Binder variants against a Devosia DUF4304 domain-containing protein

The surface covered on this DUF4304 domain-containing protein, from an unclassified Devosia, is mostly loop, bordered by a short stretch of strand and a little helix. The binder is a 65-residue minibinder with several strands and a helix. All structures and changes in binding described here come from computational prediction, and none is a laboratory measurement.

Target sequence: MSANPPASLRERVVRMLHREIDAILAPAGYVQAGGRWSRTTAFARTWVEIQRSSSGLACYLNLGRLQRLLNWEWVPPGTYFSGWRIGDFADSTAEHNSLDALAYDQLDGDSPLRAKVMALLSERALPFLKASHTPFGYRMLPPRLAALREARP

Starting binder: MMQLIVTFDMGPDEPDEVAIITVDDNDNFTIELNGEPISVDDFTKRLNELLAAGVKLSPLVRDID

Structure prediction before any mutation:
Amino acid sequence: MSANPPASLRERVVRMLHREIDAILAPAGYVQAGGRWSRTTAFARTWVEIQRSSSGLACYLNLGRLQRLLNWEWVPPGTYFSGWRIGDFADSTAEHNSLDALAYDQLDGDSPLRAKVMALLSERALPFLKASHTPFGYRMLPPRLAALREARP
Amino acid sequence: MMQLIVTFDMGPDEPDEVAIITVDDNDNFTIELNGEPISVDDFTKRLNELLAAGVKLSPLVRDID
């Protein structure tokens, strides 16, 4: 059972996250402003963002895509703006749920949770965001979400 | 093979600008602006300039081959 983490723990963890995320995203052309990394092309704007929880105990790693070139007349409703969390790139619903709220006390030090988040970002989320920067990339979903859509009656 | 053809309505005093984006079956693509090859970065810059100037665009998607 954890108490509220000290502000020094939260700030140390956020600095580690900023450094590690920047090491992954900056070589791919993402520009950091505060807790957000973004890339804009003719086809899309995509970003990765650290969102601090209101409780002060955890953060979220959010990903987004805004369609730029094709407008709503040429794309299905709901594809213009899309948002995900890092857990949406995981292999299962259970893993997804464990990656939603990222507790600061679980991210400090030699953290397996932080290592997992960075691996998902580099190996799965970033290739997905890169593919979004193509003429028809707005149609893409993370693979697990695509499978759920296909299973709908 | 697909094309995305974007016409920029430059108004009565200038010819329209036309971008043709050709996409193969593997999602590789090329961009031509007014008949000339152009990089994604340069096309992004031109698109931003035209949108800032209020130029309207008309996209058209067609299947070729």

Substitutions are always in the binder. Each variant is built on the incumbent, the best design so far, and compared with it. The first incumbent is the starting binder, which has no reliable predicted placement on the target.

The first variant combines I21->F in strand 2 with N48->Y in the helix; neither old residue has contacts that can be trusted. Predicted binding is essentially unchanged. Even with the added aromatic rings the binder has no settled position, and the incumbent stays.

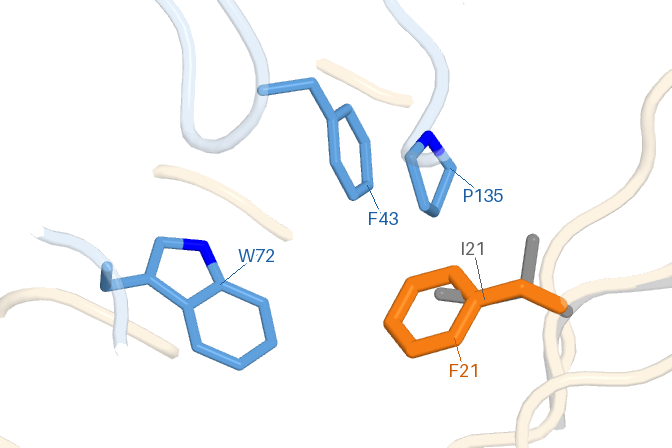
I21->F near target F43, W72 and P135, with the old binder overlaid on the new pose; in close-ups, old side chains are gray, new ones orange and target residues blue. Here and below, any dashes link polar atoms that lie close in one sampled model; only those that persist from model to model count as bonds in the text.

T44->I and L47->G both alter the helix, again without known contacts. The pair is computed to be unfavorable. The placement remains uncertain, so contacts offer no explanation, although glycine generally weakens a helix.

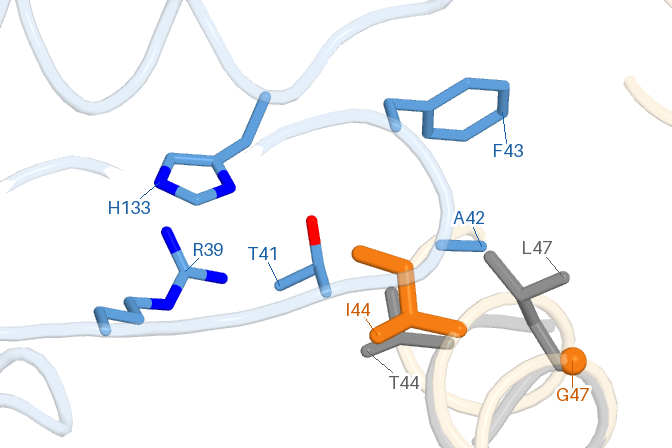
T44->I and L47->G near target T41, A42 and F43, with the old binder overlaid on the new pose.

Next, V23->S in strand 2 accompanies N48->D in the helix, still on the unplaced starting binder. This is a better predicted binder and becomes the incumbent. A definite pose emerges, with S23 against target F136 and D48 in a salt bridge with target R68. The charge pair may help fix the orientation, which neither asparagine nor tyrosine could do in the same way, but the serine's share is not separable.

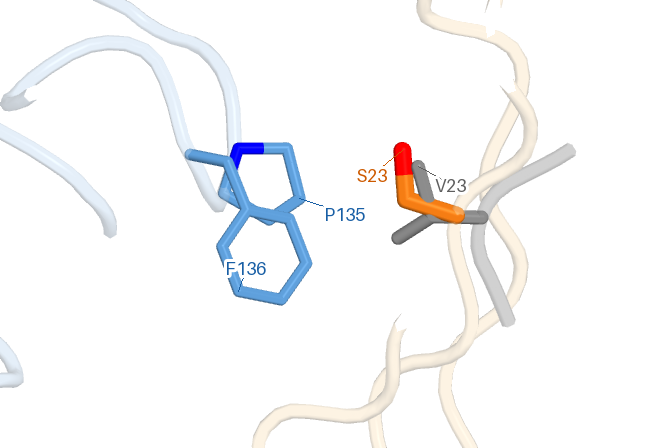
V23->S with target P135 and F136.

In strand 1, L4->T replaces a leucine resting on target L69 and F136, and V6->W a valine that grazes target L69. The change is computed to be unfavorable and is dropped. The pose becomes uncertain, perhaps because threonine offers less nonpolar surface or because tryptophan is too bulky here.

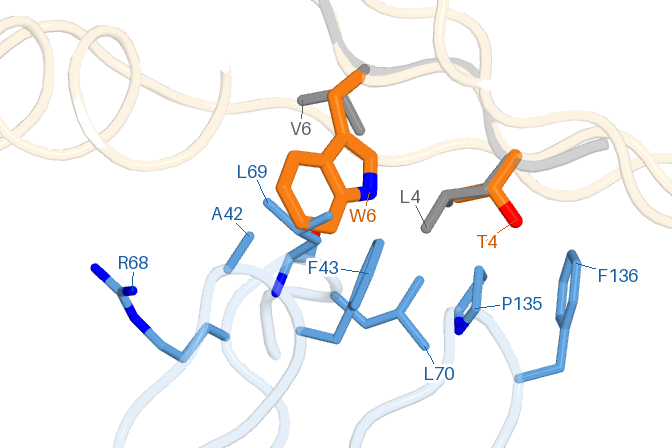
L4->T and V6->W near target L69, L70 and F136, overlaid on the incumbent's pose.

M2->V, I21->V and D27->E span strands 1 to 3. M2 lies against target F136, I21 against target F43 and P135, and D27 against target T134. The result is a poorer predicted binder, with no dependable placement. The shorter valines may fail to reach the target's rings, though the glutamate could also contribute.

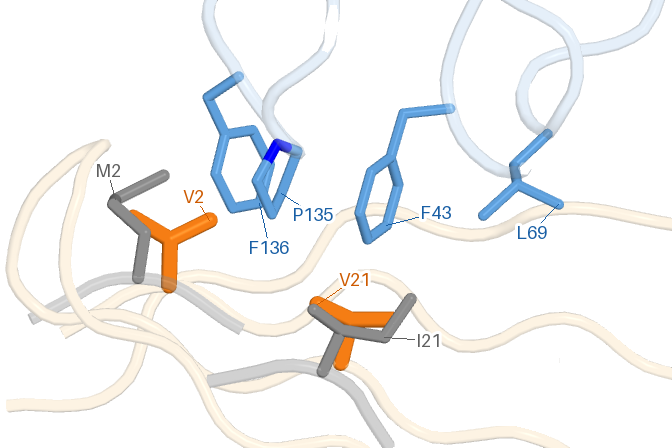
I21->V and M2->V near target F43, P135 and F136.

Q3->R, L4->E and V6->L all fall in strand 1, where Q3 brushes target F136, L4 meets target L69 and F136, and V6 lightly touches target L69. Together they are computed to be strongly unfavorable. The binder loses its defined position. A carboxylate at position 4, facing hydrophobic side chains, is a plausible cause.

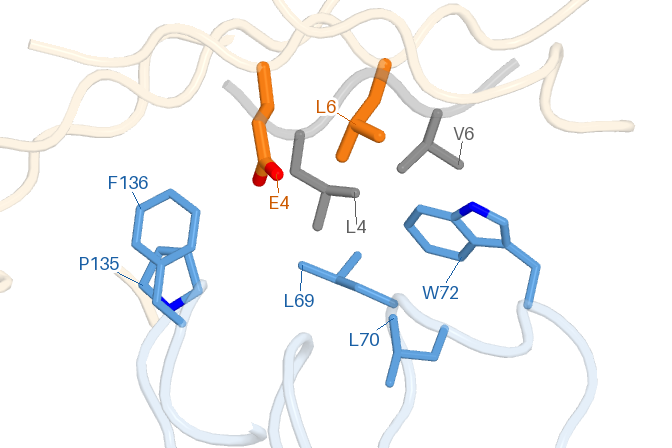
L4->E and V6->L near target L69, L70 and F136.

Strand 4 receives L57->Y and P59->A. L57 makes a backbone hydrogen bond to target N71, and P59 sits against target L70 and W74. The pair is computed to be favorable and is carried forward. Y57 lies on target L69 and hydrogen-bonds to its backbone, while A59 only skims target L70. Elsewhere L4, V6 and F29 gain packing on target L70, L69 and T134, respectively. Tyrosine probably suits a loop offering both a nonpolar side chain and free backbone groups, and may outweigh the lost proline contacts.

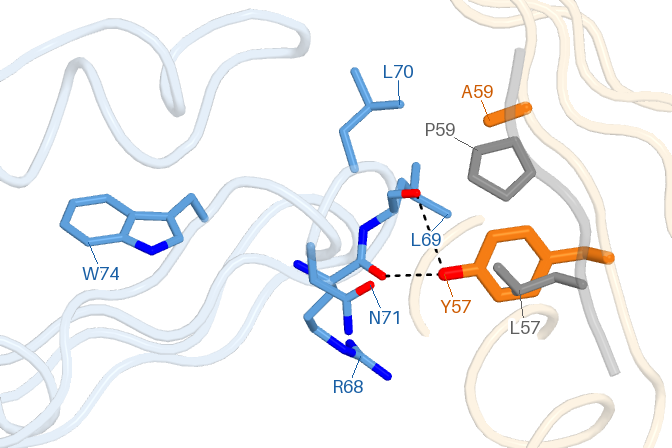
L57->Y and P59->A with target L69, L70, N71 and W74.

In the helix, D48->A changes the salt-bridge partner of target R68, and L51->Q a leucine in marginal contact with that arginine. This variant is a much poorer predicted binder. No reliable pose survives. Alanine cannot pair with arginine, which supports a role for the acid at position 48, although the glutamine may add to the loss.

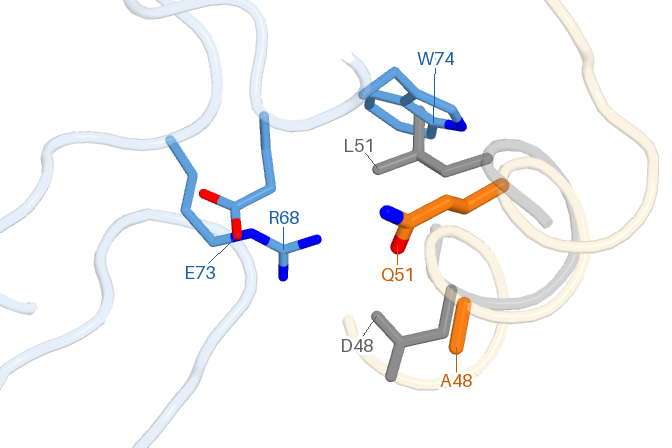
L51->Q and D48->A near target R68, E73 and W74.

V6->N alters a strand 1 contact with target L69. T44->W alters a helix residue that rests on target T41 and hydrogen-bonds to the backbone of target A42. The computed effect is strongly unfavorable, and the placement becomes unclear. Asparagine is a polar partner for a leucine, and tryptophan may not fit where threonine approaches the target backbone so closely.

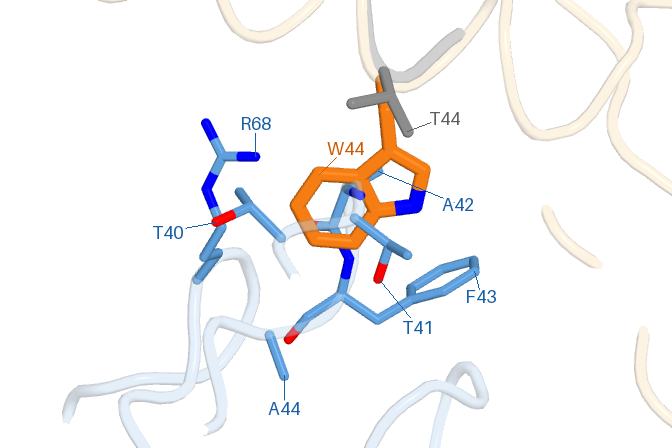
T44->W near target T41, A42 and F43, overlaid on the incumbent's pose.

The next variant carries F43->R, L47->I and Y57->L. Binder F43 touches target A42, L47 touches target A42 and L69, and Y57 packs and hydrogen-bonds at target L69. A far poorer predicted binder results, without a trustworthy pose. Leucine at 57 was compatible with a pose earlier, so the helix changes may matter too, especially a charge placed on its nonpolar face.

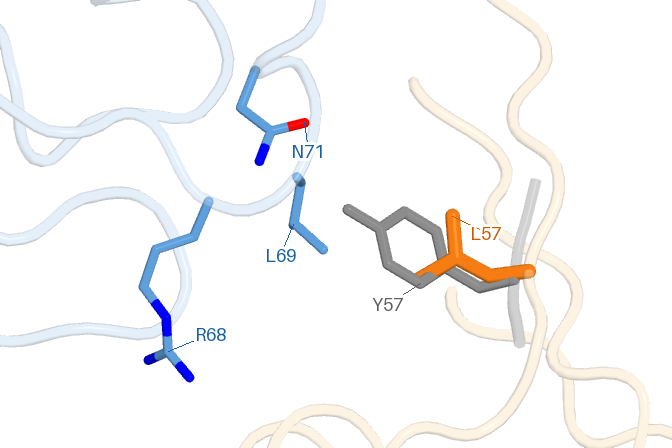
Y57->L near target R68, L69 and N71, overlaid on the incumbent's pose.

D41->E changes a helix residue with no lasting target contact, and Y57->F takes the hydroxyl off the ring lying on target L69. This is computed to be unfavorable, so the incumbent stands. F57 still packs on target L69, but the hydrogen bond to its backbone is gone. Since E41 also stays clear of the target, the missing hydroxyl is the likelier reason.

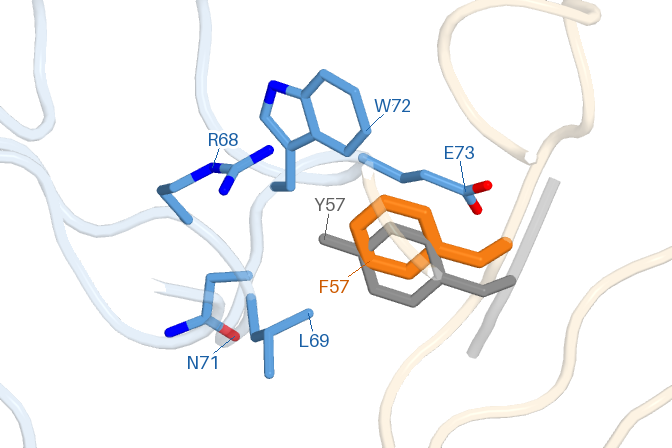
Y57->F with target R68, L69 and N71.

Q3->Y and L4->R in strand 1 join F29->W in strand 3. Q3 grazes target F136, L4 contacts target L69 and L70, and F29 lies against target F43, T134 and P135. The variant is a much poorer predicted binder and cannot be placed reliably. Arginine, like glutamate before it, probably suits the target's leucines badly, and the larger ring at 29 may crowd its site.

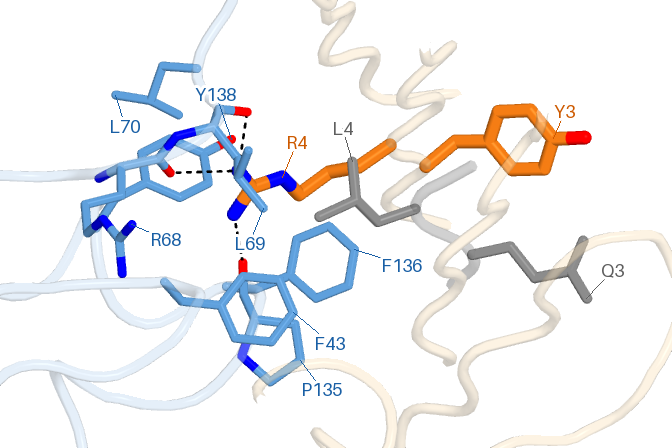
L4->R and Q3->Y near target L69, L70 and F136.

F29->H changes the same ring at target F43, T134 and P135, while L47->A shortens the helix leucine on target A42 and L69. The combination is computed to be highly unfavorable, leaving the pose undefined. Both substitutions give up hydrophobic surface, which likely loosens the packing in separate places.

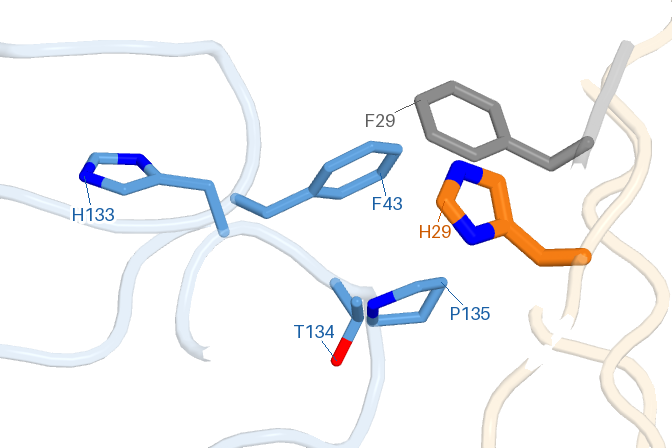
F29->H near target F43, T134 and P135.

Within strand 3, D27->G removes a side chain that just reaches target T134, and F29->V replaces the ring packed on target F43, T134 and P135. This too is a far poorer predicted binder, with no settled placement. Valine is nonpolar but may be too short to fill the ring's space, and glycine may loosen the strand.

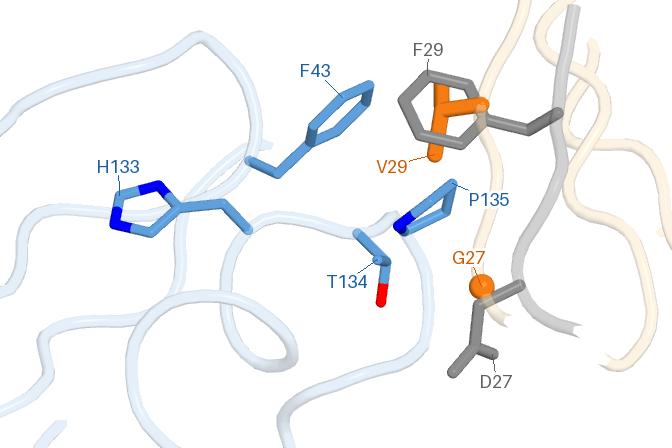
F29->V and D27->G near target F43, T134 and P135.

L47->E and Y57->D put acids in place of residues that both contact target L69, with L47 also on target A42. They are computed to be strongly unfavorable. The pose is again unresolved. Although target R68 is nearby, these positions face a leucine, where shedding water from a carboxylate is probably costly.

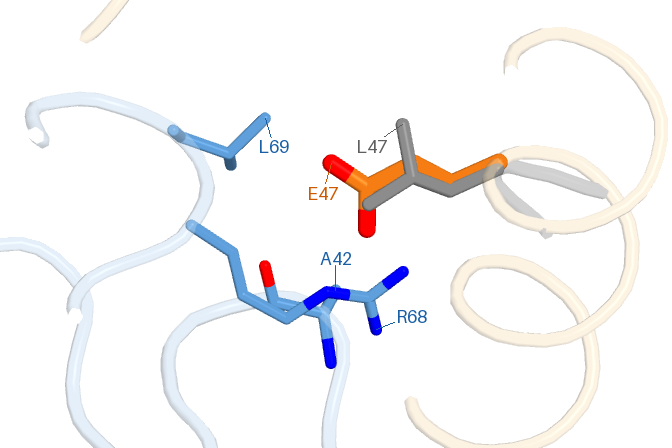
L47->E near target A42, R68 and L69, overlaid on the incumbent's pose.

M2->K changes the strand 1 residue on target F136, and N26->D a loop residue without steady target contact. The variant is a better predicted binder and takes over as incumbent. K2 keeps the packing on target F136, presumably through its long carbon chain, but brings its positive charge near target R139. D26 makes no steady contact either, so the contacts do not explain the gain.

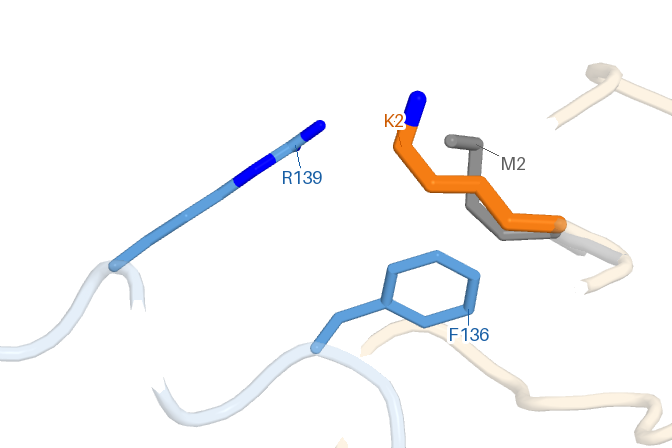
M2->K with target F136 and R139.

Q3->E in strand 1, I31->L in strand 3 and A59->P in strand 4 come together. Q3 brushes target F136, I31 rests on target F43, and A59 lightly touches target L69 and L70. The set is computed to be favorable and is kept. E3 and L31 have no steady target contacts, while the restored proline packs on target L70 and W74. D27 gains a salt bridge with target R139, K2 is no longer close to that arginine, and V40 now meets target F43, though L4 loses target F136. Fuller packing and better charge pairing may both help; no single substitution can be credited.

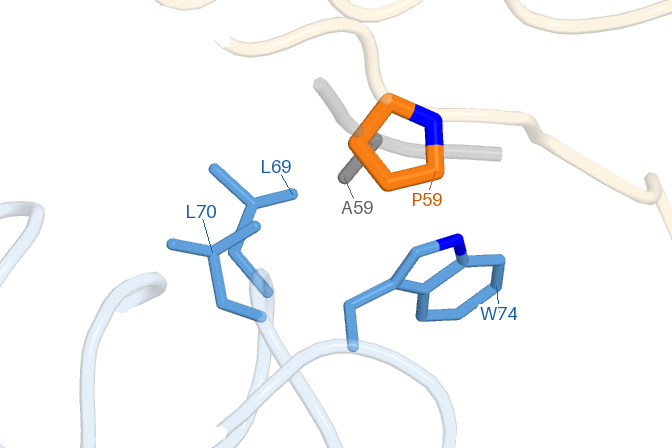
A59->P with target L69, L70 and W74.

F43->Y adds a hydroxyl to the helix ring on target A42 and L69. T44->I replaces the threonine that packs on target T41 and A42 and hydrogen-bonds to the latter's backbone. The outcome is a much poorer predicted binder, lacking a reliable pose. Isoleucine has no side-chain hydrogen-bonding group, and the tyrosine hydroxyl may be poorly accommodated among nonpolar neighbors.

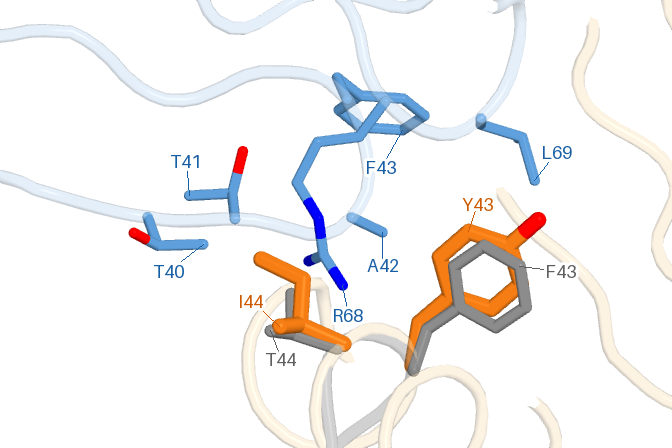
T44->I and F43->Y near target T41, A42 and L69, overlaid on the incumbent's pose.

The best design overall is the incumbent formed by Q3->E, I31->L and A59->P. It also retains M2->K, V23->S, N26->D, N48->D and L57->Y, with position 59 back at its original proline. It is a far better predicted binder than the start, and its interface is modelled with confidence.

Final binder: MKELIVTFDMGPDEPDEVAIITSDDDDNFTLELNGEPISVDDFTKRLDELLAAGVKYSPLVRDID

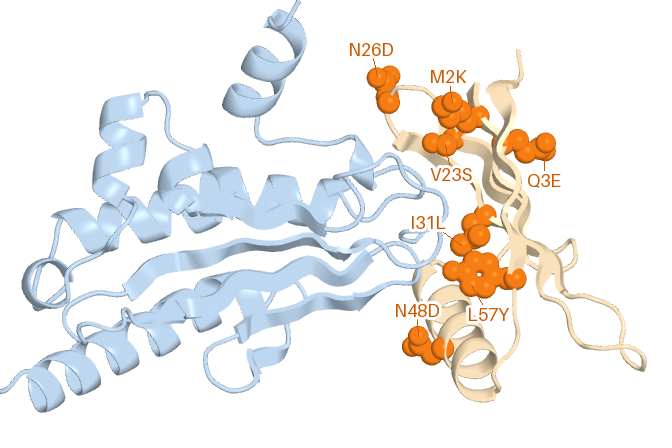
The final complex, with the target pale blue, the binder pale orange and side chains that differ from the start as orange spheres.

On this target, the predictions favor nonpolar cover for the exposed loops. Around target A42, L69 and L70, that means binder L4, V6, F43 and L47, with P59 reaching target L70 and W74. On target F43 and P135 it means I21 and a phenylalanine at 29, with V40 also meeting target F43. Target F136 is covered by V61, a small S23 and the long chain of K2.

The favored polar groups have specific partners. Tyrosine at 57 packs on target L69 and hydrogen-bonds to the backbone of target R68 and L69, and threonine at 44 bonds to the backbone of target A42. Aspartates at 48 and 27 pair with target R68 and R139, respectively.

The predictions disfavor charges at binder positions 4, 43, 47 and 57, departures from phenylalanine at 29 or threonine at 44, and loss of the acid at 48 or the hydroxyl at 57. Every variant combines substitutions, so these preferences are inferences from recurring patterns and modelled contacts.